Client: My target is a STAS/SEC14 domain-containing protein from Hymenobacteraceae, possibly just one domain of it. The binder is a helical minibinder of 80 residues.

Target sequence: MIHTRTEYAITGYDELLQGVFLRFLRKGTSEEFREANQRLLQTMREYSTQRVNLDVLHLGLVSPEDQRWMANLIIPRLAELAPNNYLYIAVVVPESTFTRLAMKSIEDMSNGKGICDYCQFPNLVEAKQWLFLQPSGVLVK

Starting binder: MTVVEMVRGLRRLLREGELTREEAYQLFVAALIIEEGESEEATRESRRVVRAIARRHRHHHHHRLLRRLLEELAEELARQ

Predicted starting complex, target first:
């Protein structure tokens, strides 16, 4: 279910998966990237889940500053909102070297903090399959 | 039964030990194909897999959720 759609990104709650998602539709600016992630936080406040699906197939370059912002601010804030303060994050990554390196950098910073499992997948089906097997979180607040 | 309900049922059956992890994984792929579509070849393969799982569980006809879920997944895949 889509909660916010712009020309840059879609955010929402996937009822089949019981997880939140953010899908980038094109390359954009740091401002657009940060705004989309803030909307993901808003979606996370509305739904009790540990599952996060990030579709970065069309995301362009992500600056080192934005990578650190994701790993040190956004992901920890998402984890605080999640049941058990722990996330399962599946990222659908392109073959692009630059995007994969950025996602790997975020992964390395995030997995070291003990607040999430952050994994990369070549396609949406594999990402959703992995998320399907993860805990669904608390059924009631 | 909706596809969302089918997926919830799969998680319940897996949690209860009525499905192996491999079976639950394969049945979830079937649910994704029904909801989002896929190539004819992938759909045909998923139909074959769901039928094989159903055959392995044919002696569990007393388990209404398991039986219903397997039958509905097979039927929905056949319509693809």

Where does it sit?

Consultant: On a site that joins a helical stretch of the target, including Lys128, Gln129, Phe132 and Leu133, to the loop from Glu15 to Leu17. The target's Asp14, Gln18 and Arg51 lie on nearby strands. The binder faces this surface with its first two helices. All structures and binding effects here come from computer prediction, not from laboratory measurement.

Client: What does V4M+L14G do to the starting binder?

Consultant: Both sit in helix 1, where Val4 rests against the target's Glu15 and Leu16, and Leu14 grazes its Leu133. Predicted binding is weaker, and the model finds no reliable placement for the binder. Glycine may loosen the helix, or methionine may fit poorly. The starting design remains the current lead.

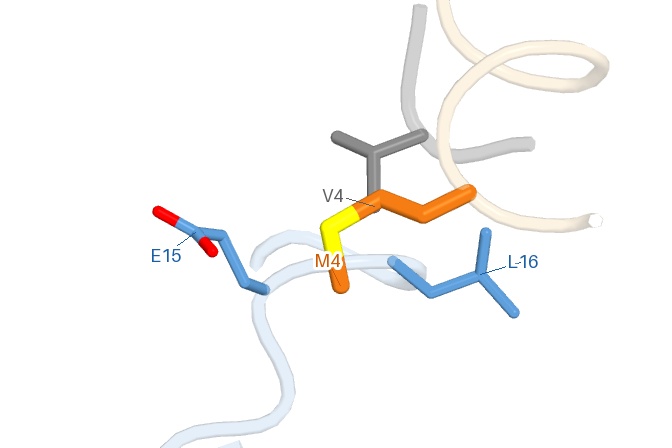
V4M beside target Glu15 and Leu16, with the old side chain gray, the new one orange and target residues blue. In every panel, a dashed line is a polar contact in that particular model; the discussion ignores those that don't recur across predictions.

Client: And V3T+E72S?

Consultant: Val3 in helix 1 leans on target Leu16, while Glu72 in helix 4 has no lasting contact with the target. The pair is predicted to be advantageous and becomes the current lead. Thr3 only brushes Leu16, Ser72 stays clear, binder Val4 loses Leu16, and binder Glu36 comes near the like-charged target Asp14. These contacts don't explain the gain.

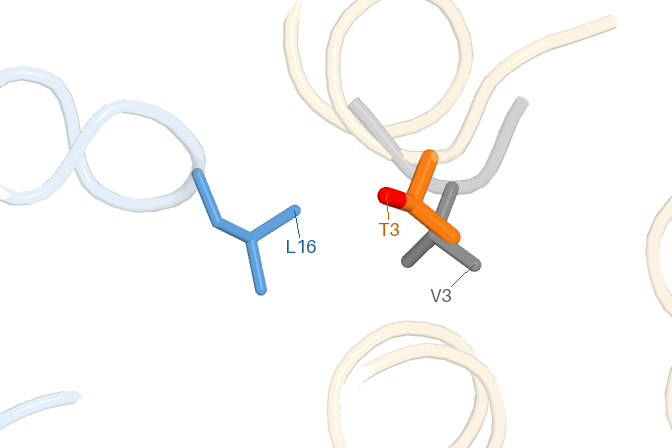
V3T next to target Leu16.

Client: How about L32Y?

Consultant: In the current lead, Leu32 of helix 2 lies against target Leu16 and Lys128. Predicted binding is much weaker, with no dependable binding position. A rigid ring with a hydroxyl is probably too bulky for the space between them.

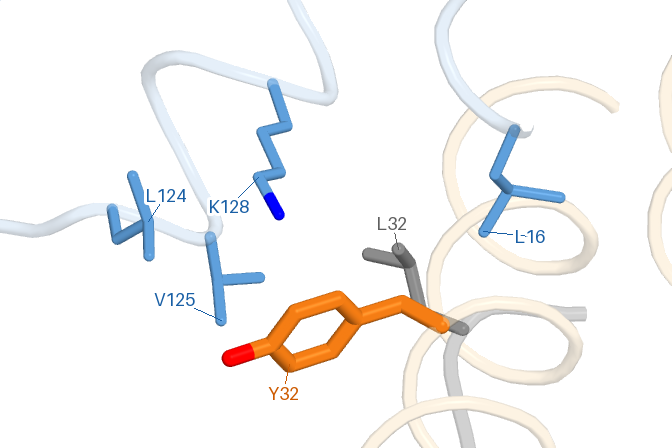
L32Y among target Leu16, Val125 and Lys128.

Client: What about L10F?

Consultant: Leu10 in helix 1 sits against the ring of target Phe132. This replacement is predicted to be damaging. Phe10 hardly reaches that ring, although binder Thr3 settles onto target Leu16. Leucine's branched shape seems to fit here better than a second aromatic ring.

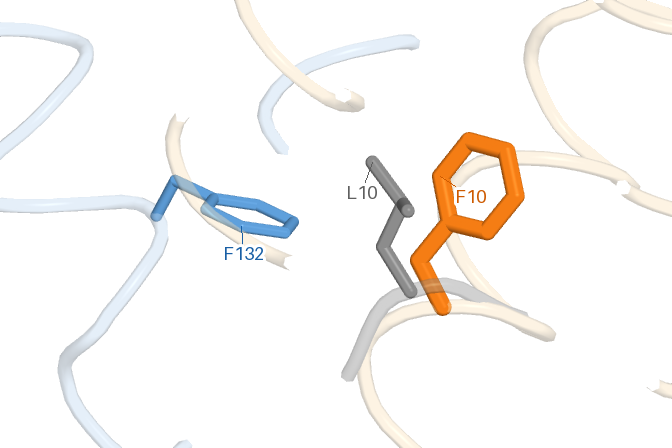
L10F beside target Phe132.

Client: Suppose the variant is V7I+V29A.

Consultant: Val7 in helix 1 bridges target Leu16 and Phe132, and Val29 in helix 2 meets target Gln129. Predicted binding comes out weaker. Both new residues keep those partners and binder Thr3 closes on Leu16, but binder Arg11 loses its hydrogen bond to the Phe132 backbone. A small shift in seating may be the cause, and either replacement could produce it.

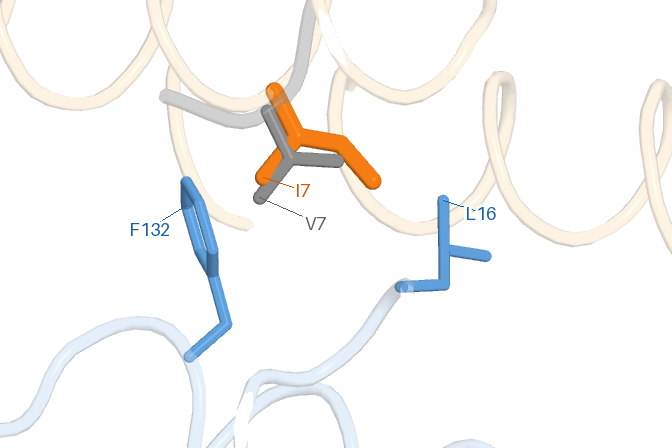
V7I with target Leu16 and Phe132.

Client: What happens with A24S+A31L?

Consultant: These helix 2 alanines both face the target: Ala24 touches its Phe132, and Ala31 skims its Leu16. The combination is predicted to be severely damaging, and the binder's placement becomes uncertain. Serine's hydroxyl may suit the nonpolar contact badly, or leucine may crowd the interface.

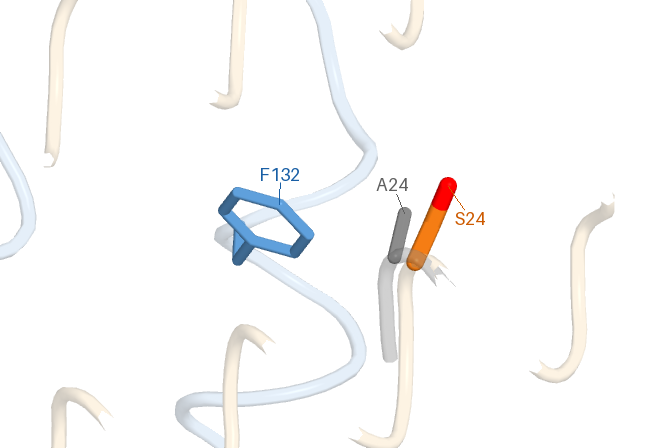
A24S near target Phe132, with the variant laid onto the earlier design's pose.

Client: And F28R?

Consultant: Phe28 in helix 2 nestles against target Lys128, Gln129 and Phe132. With arginine, predicted binding is far weaker and no convincing complex forms. The likely costs are losing a broad nonpolar face and putting a positive charge beside Lys128.

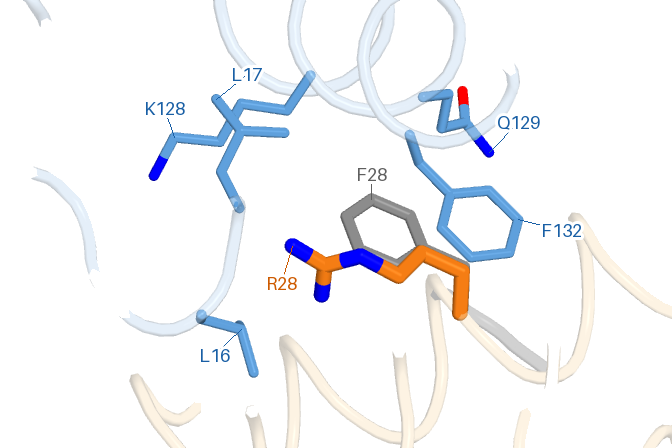
F28R amid target Lys128, Gln129 and Phe132, with the variant laid onto the earlier design's pose.

Client: How does R11K+V29T fare?

Consultant: Arg11 in helix 1 hydrogen-bonds to target Gln18 and the backbones of Leu17 and Phe132. It also lies along Phe132, close to the like-charged target Arg51. Val29 touches target Gln129. The variant is predicted to be damaging, without a trustworthy pose. Lysine keeps the charge but probably cannot reproduce arginine's spread of hydrogen bonds, though Thr29 may share the blame.

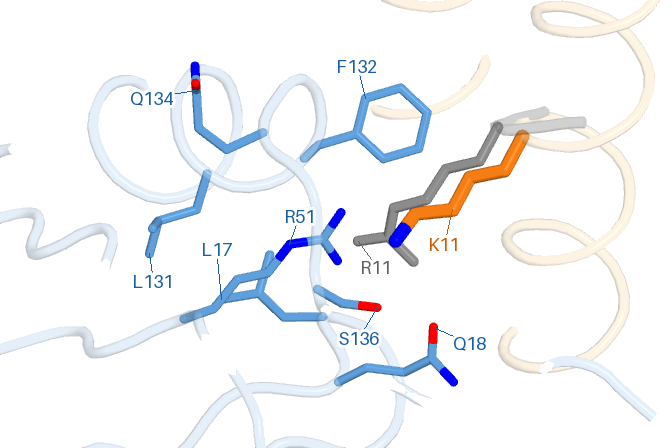
R11K near target Leu17, Gln18, Arg51 and Phe132.

Client: What of R21E?

Consultant: Arg21 in helix 2 makes only glancing contact with target Leu133. Predicted binding is nevertheless much weaker, and the model cannot place the binder with confidence. So faint a contact doesn't explain this. Reversing the charge might disturb the binder's own helices.

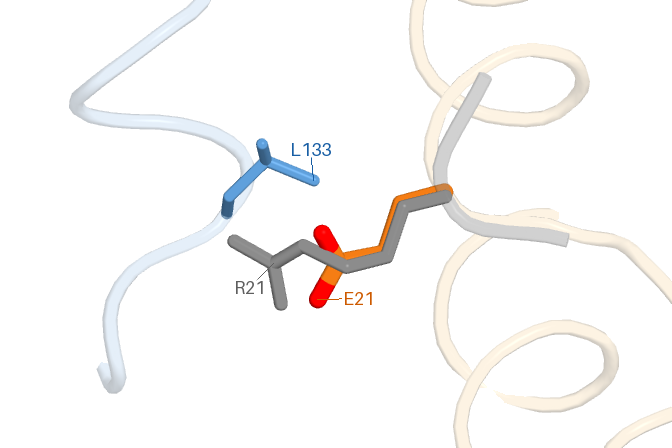
R21E beside target Leu133.

Client: What does F28L give?

Consultant: It replaces the ring that meets target Lys128, Gln129 and Phe132. This is predicted to be highly damaging, again with no reliable pose. Since leucine is also hydrophobic, the position seems to need the size and flat shape of the ring.

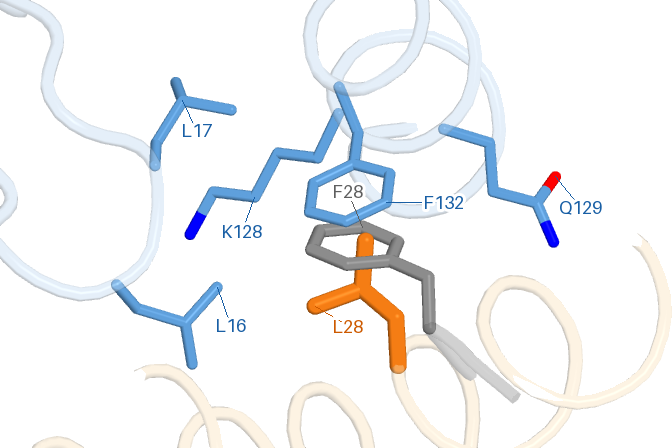
F28L facing target Lys128, Gln129 and Phe132.

Client: And R11F?

Consultant: Arg11 supplies the hydrogen bonds to target Leu17, Gln18 and Phe132. Phenylalanine leaves predicted binding far weaker and the docking uncertain. Its ring offers those polar groups no partner, which is the probable reason.

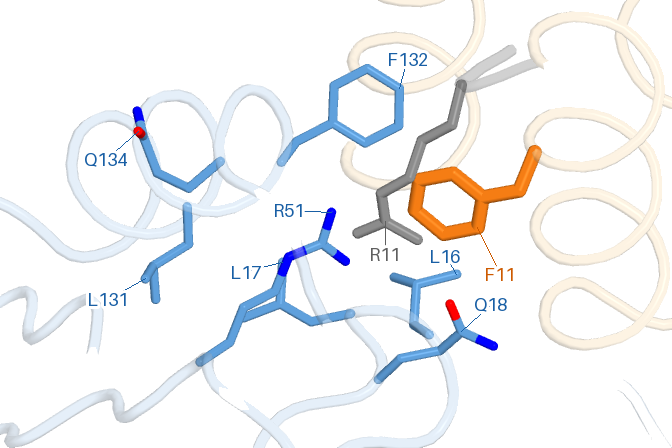
R11F among target Leu17, Gln18, Arg51 and Phe132.

Client: R11V, then?

Consultant: The same hydrogen bonds are at stake, along with the arginine's contact with target Phe132. Valine is predicted to be severely damaging, and no clear binding position emerges. With large and small nonpolar residues both faring badly, the problem looks like missing polar interactions more than size.

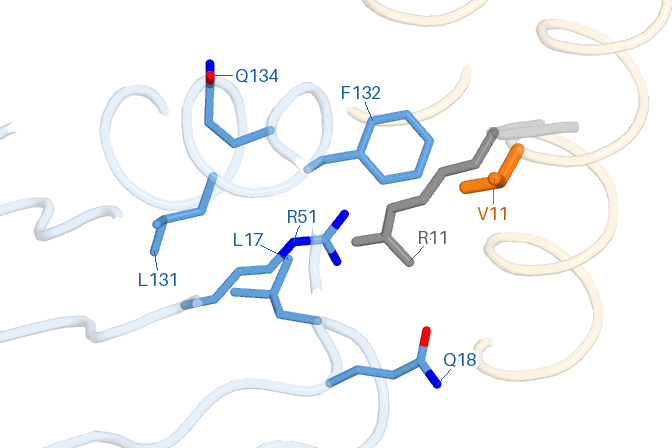
R11V near target Leu17, Gln18, Arg51 and Phe132.

Client: What if I make T3V?

Consultant: Thr3 just brushes target Leu16, and this restores the starting valine while keeping Ser72. Predicted binding is weaker, with no dependable pose. Threonine therefore seems to contribute to the earlier gain. It may suit the exposed start of helix 1, since its contact with the target explains little.

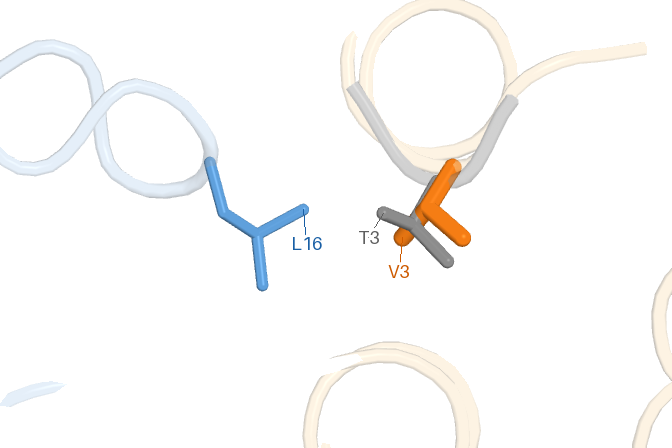
T3V beside target Leu16.

Client: How about Y25R?

Consultant: Tyr25 in helix 2 hydrogen-bonds to target Gln129 and lies across Gln129 and Leu133. Predicted binding is much stronger, and this variant becomes the current lead. Arg25 keeps all those interactions, while binder Val4 regains target Leu16 and binder Arg21 settles against Leu133. A flexible chain with a polar tip may let both helices seat better than the rigid ring does.

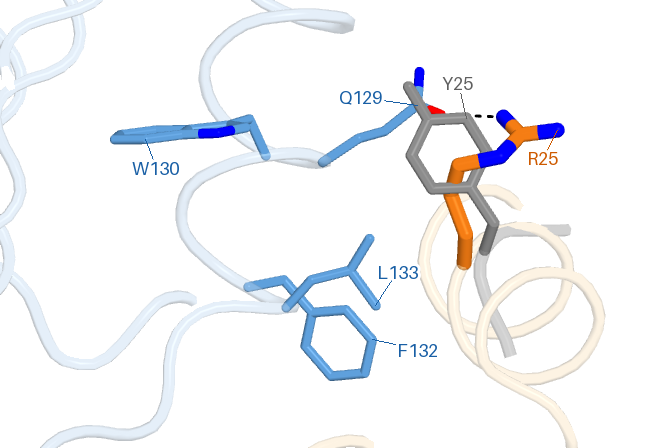
Y25R with target Gln129, Phe132 and Leu133.

Client: On that lead, what does V7A+E36Y do?

Consultant: Val7 spans target Leu16 and Phe132. Glu36 in helix 2 forms a salt bridge with target Lys128, though it sits near the negative Asp14. The pair is predicted to be damaging. Ala7 keeps only Leu16, and Tyr36 gives up the salt bridge to touch target Met1. Binder Ala24 also loses Phe132, while Leu32 gains target Val125. Less cover for Phe132 and the lost charge pair are both plausible causes.

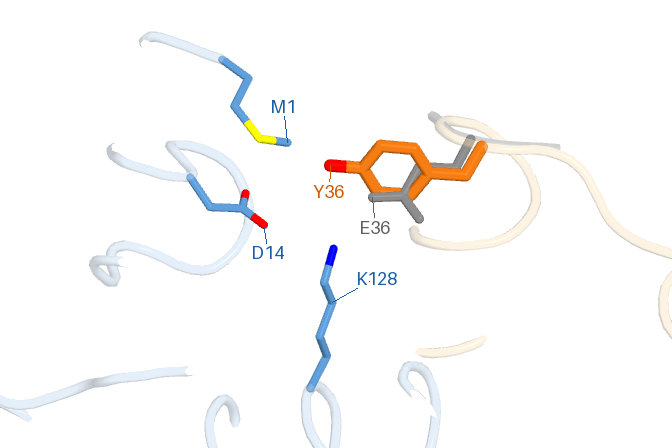
E36Y near target Met1, Asp14 and Lys128.

Client: And V29G+R64H?

Consultant: Val29 rests on target Gln129, and Arg64 in helix 4 makes no steady contact. The variant is predicted to be tolerated, with binding about unchanged, so the current lead stays. Gly29 scarcely meets Gln129, and His64 remains away from the target. The backbone of binder Arg25 now hydrogen-bonds to Gln129, Phe28 reaches target Leu17, and Leu32 reaches target Val125. Meanwhile Val4 loses target Leu16, and Arg11 its bond to target Gln18. The gains and losses may cancel.

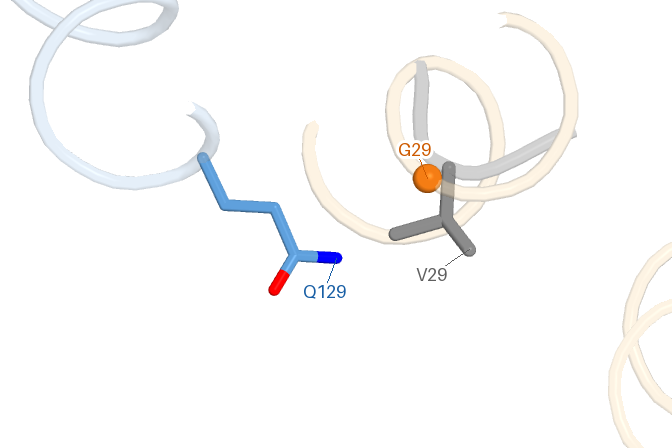
V29G next to target Gln129.

Client: What about E35P+H63N?

Consultant: Glu35 in helix 2 lies against target Leu16, whereas His63 is in a loop with no lasting target contact. Predicted binding is far weaker. Neither new residue holds on to the target, and binder Glu36 loses its salt bridge to Lys128, although Thr3 moves onto Leu16. Proline lacks the backbone hydrogen that a helix needs, making it the likelier cause.

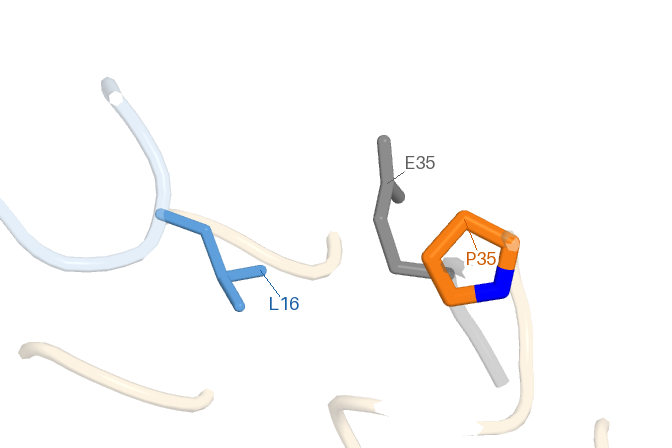
E35P beside target Leu16.

Client: And E35P alone?

Consultant: Here only the glutamate on target Leu16 changes. That is predicted to be severely damaging too, with the same contacts lost and the same gain at binder Thr3. Proline is thus sufficient, probably because it distorts helix 2 and pulls neighboring Glu36 off target Lys128.

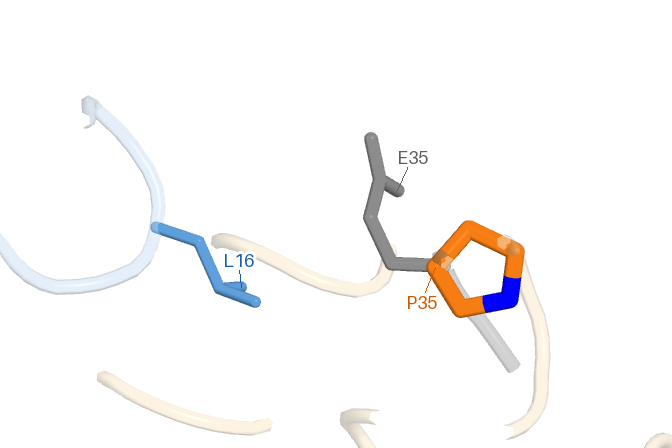
E35P, as a single replacement, near target Leu16.

Client: What does V7T+R11E do?

Consultant: Val7 touches target Leu16 and Phe132. In the current lead, Arg11 bonds to target Gln18 and the Leu17 backbone, and lies against Phe132 and the like-charged Arg51. The pair is predicted to be tolerated, performing about the same, and is not carried forward. Glu11 forms a salt bridge with Arg51 and still touches Phe132. Thr7 stays on Leu16 and hydrogen-bonds to its backbone but, like binder Ala24, loses Phe132. Binder Arg8 now meets Gln18 and bonds to the target's Glu15 backbone. A new polar network seems to stand in for the old one.

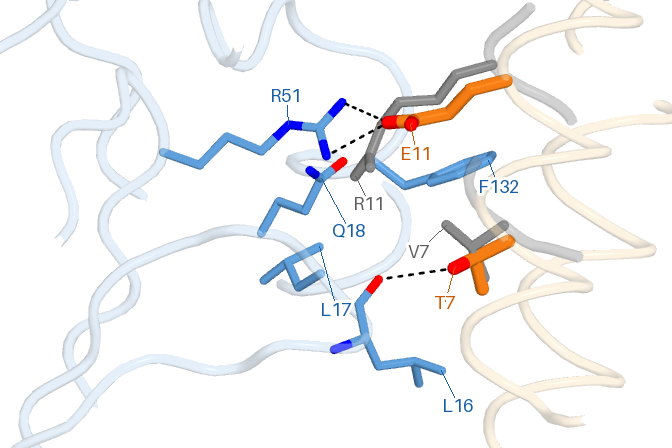
V7T+R11E among target Leu16, Leu17, Gln18, Arg51 and Phe132.

Client: Which design is best overall?

Consultant: The one carrying V3T+Y25R+E72S. Its predicted binding is much stronger than that of the starting binder, and its interface is modelled with confidence.

Final binder: MTTVEMVRGLRRLLREGELTREEARQLFVAALIIEEGESEEATRESRRVVRAIARRHRHHHHHRLLRRLLESLAEELARQ

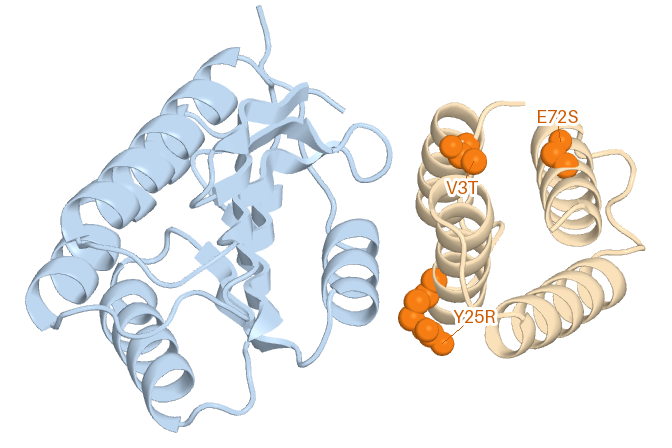
The whole final complex, with the target pale blue, the binder pale orange and the side chains that differ from the start as orange spheres.

Client: So what does this target want from a binder?

Consultant: The predictions favor close-fitting nonpolar cover for target Phe132 and Leu16. On the binder, that means an aromatic ring at Phe28 and leucines at positions 10 and 32. Val4, Val7 and Ala24 complete the surface, though their replacements come only in pairs, so their individual needs are less certain.

Around that core, the predictions favor polar partners. Binder Arg25 suits target Gln129 and Leu133, and gives the largest predicted gain. Binder position 11 needs to engage the polar patch around target Gln18 and Arg51, through arginine or, alongside Thr7, glutamate. Binder Glu36 pairs with target Lys128, threonine is preferred to valine at position 3, and position 29 can be small in at least one setting.

The changes they disfavor in the binder are aromatic rings at positions 10 and 32, arginine or leucine at 28, nonpolar side chains at 11, glutamate at 21, and proline at 35 in helix 2.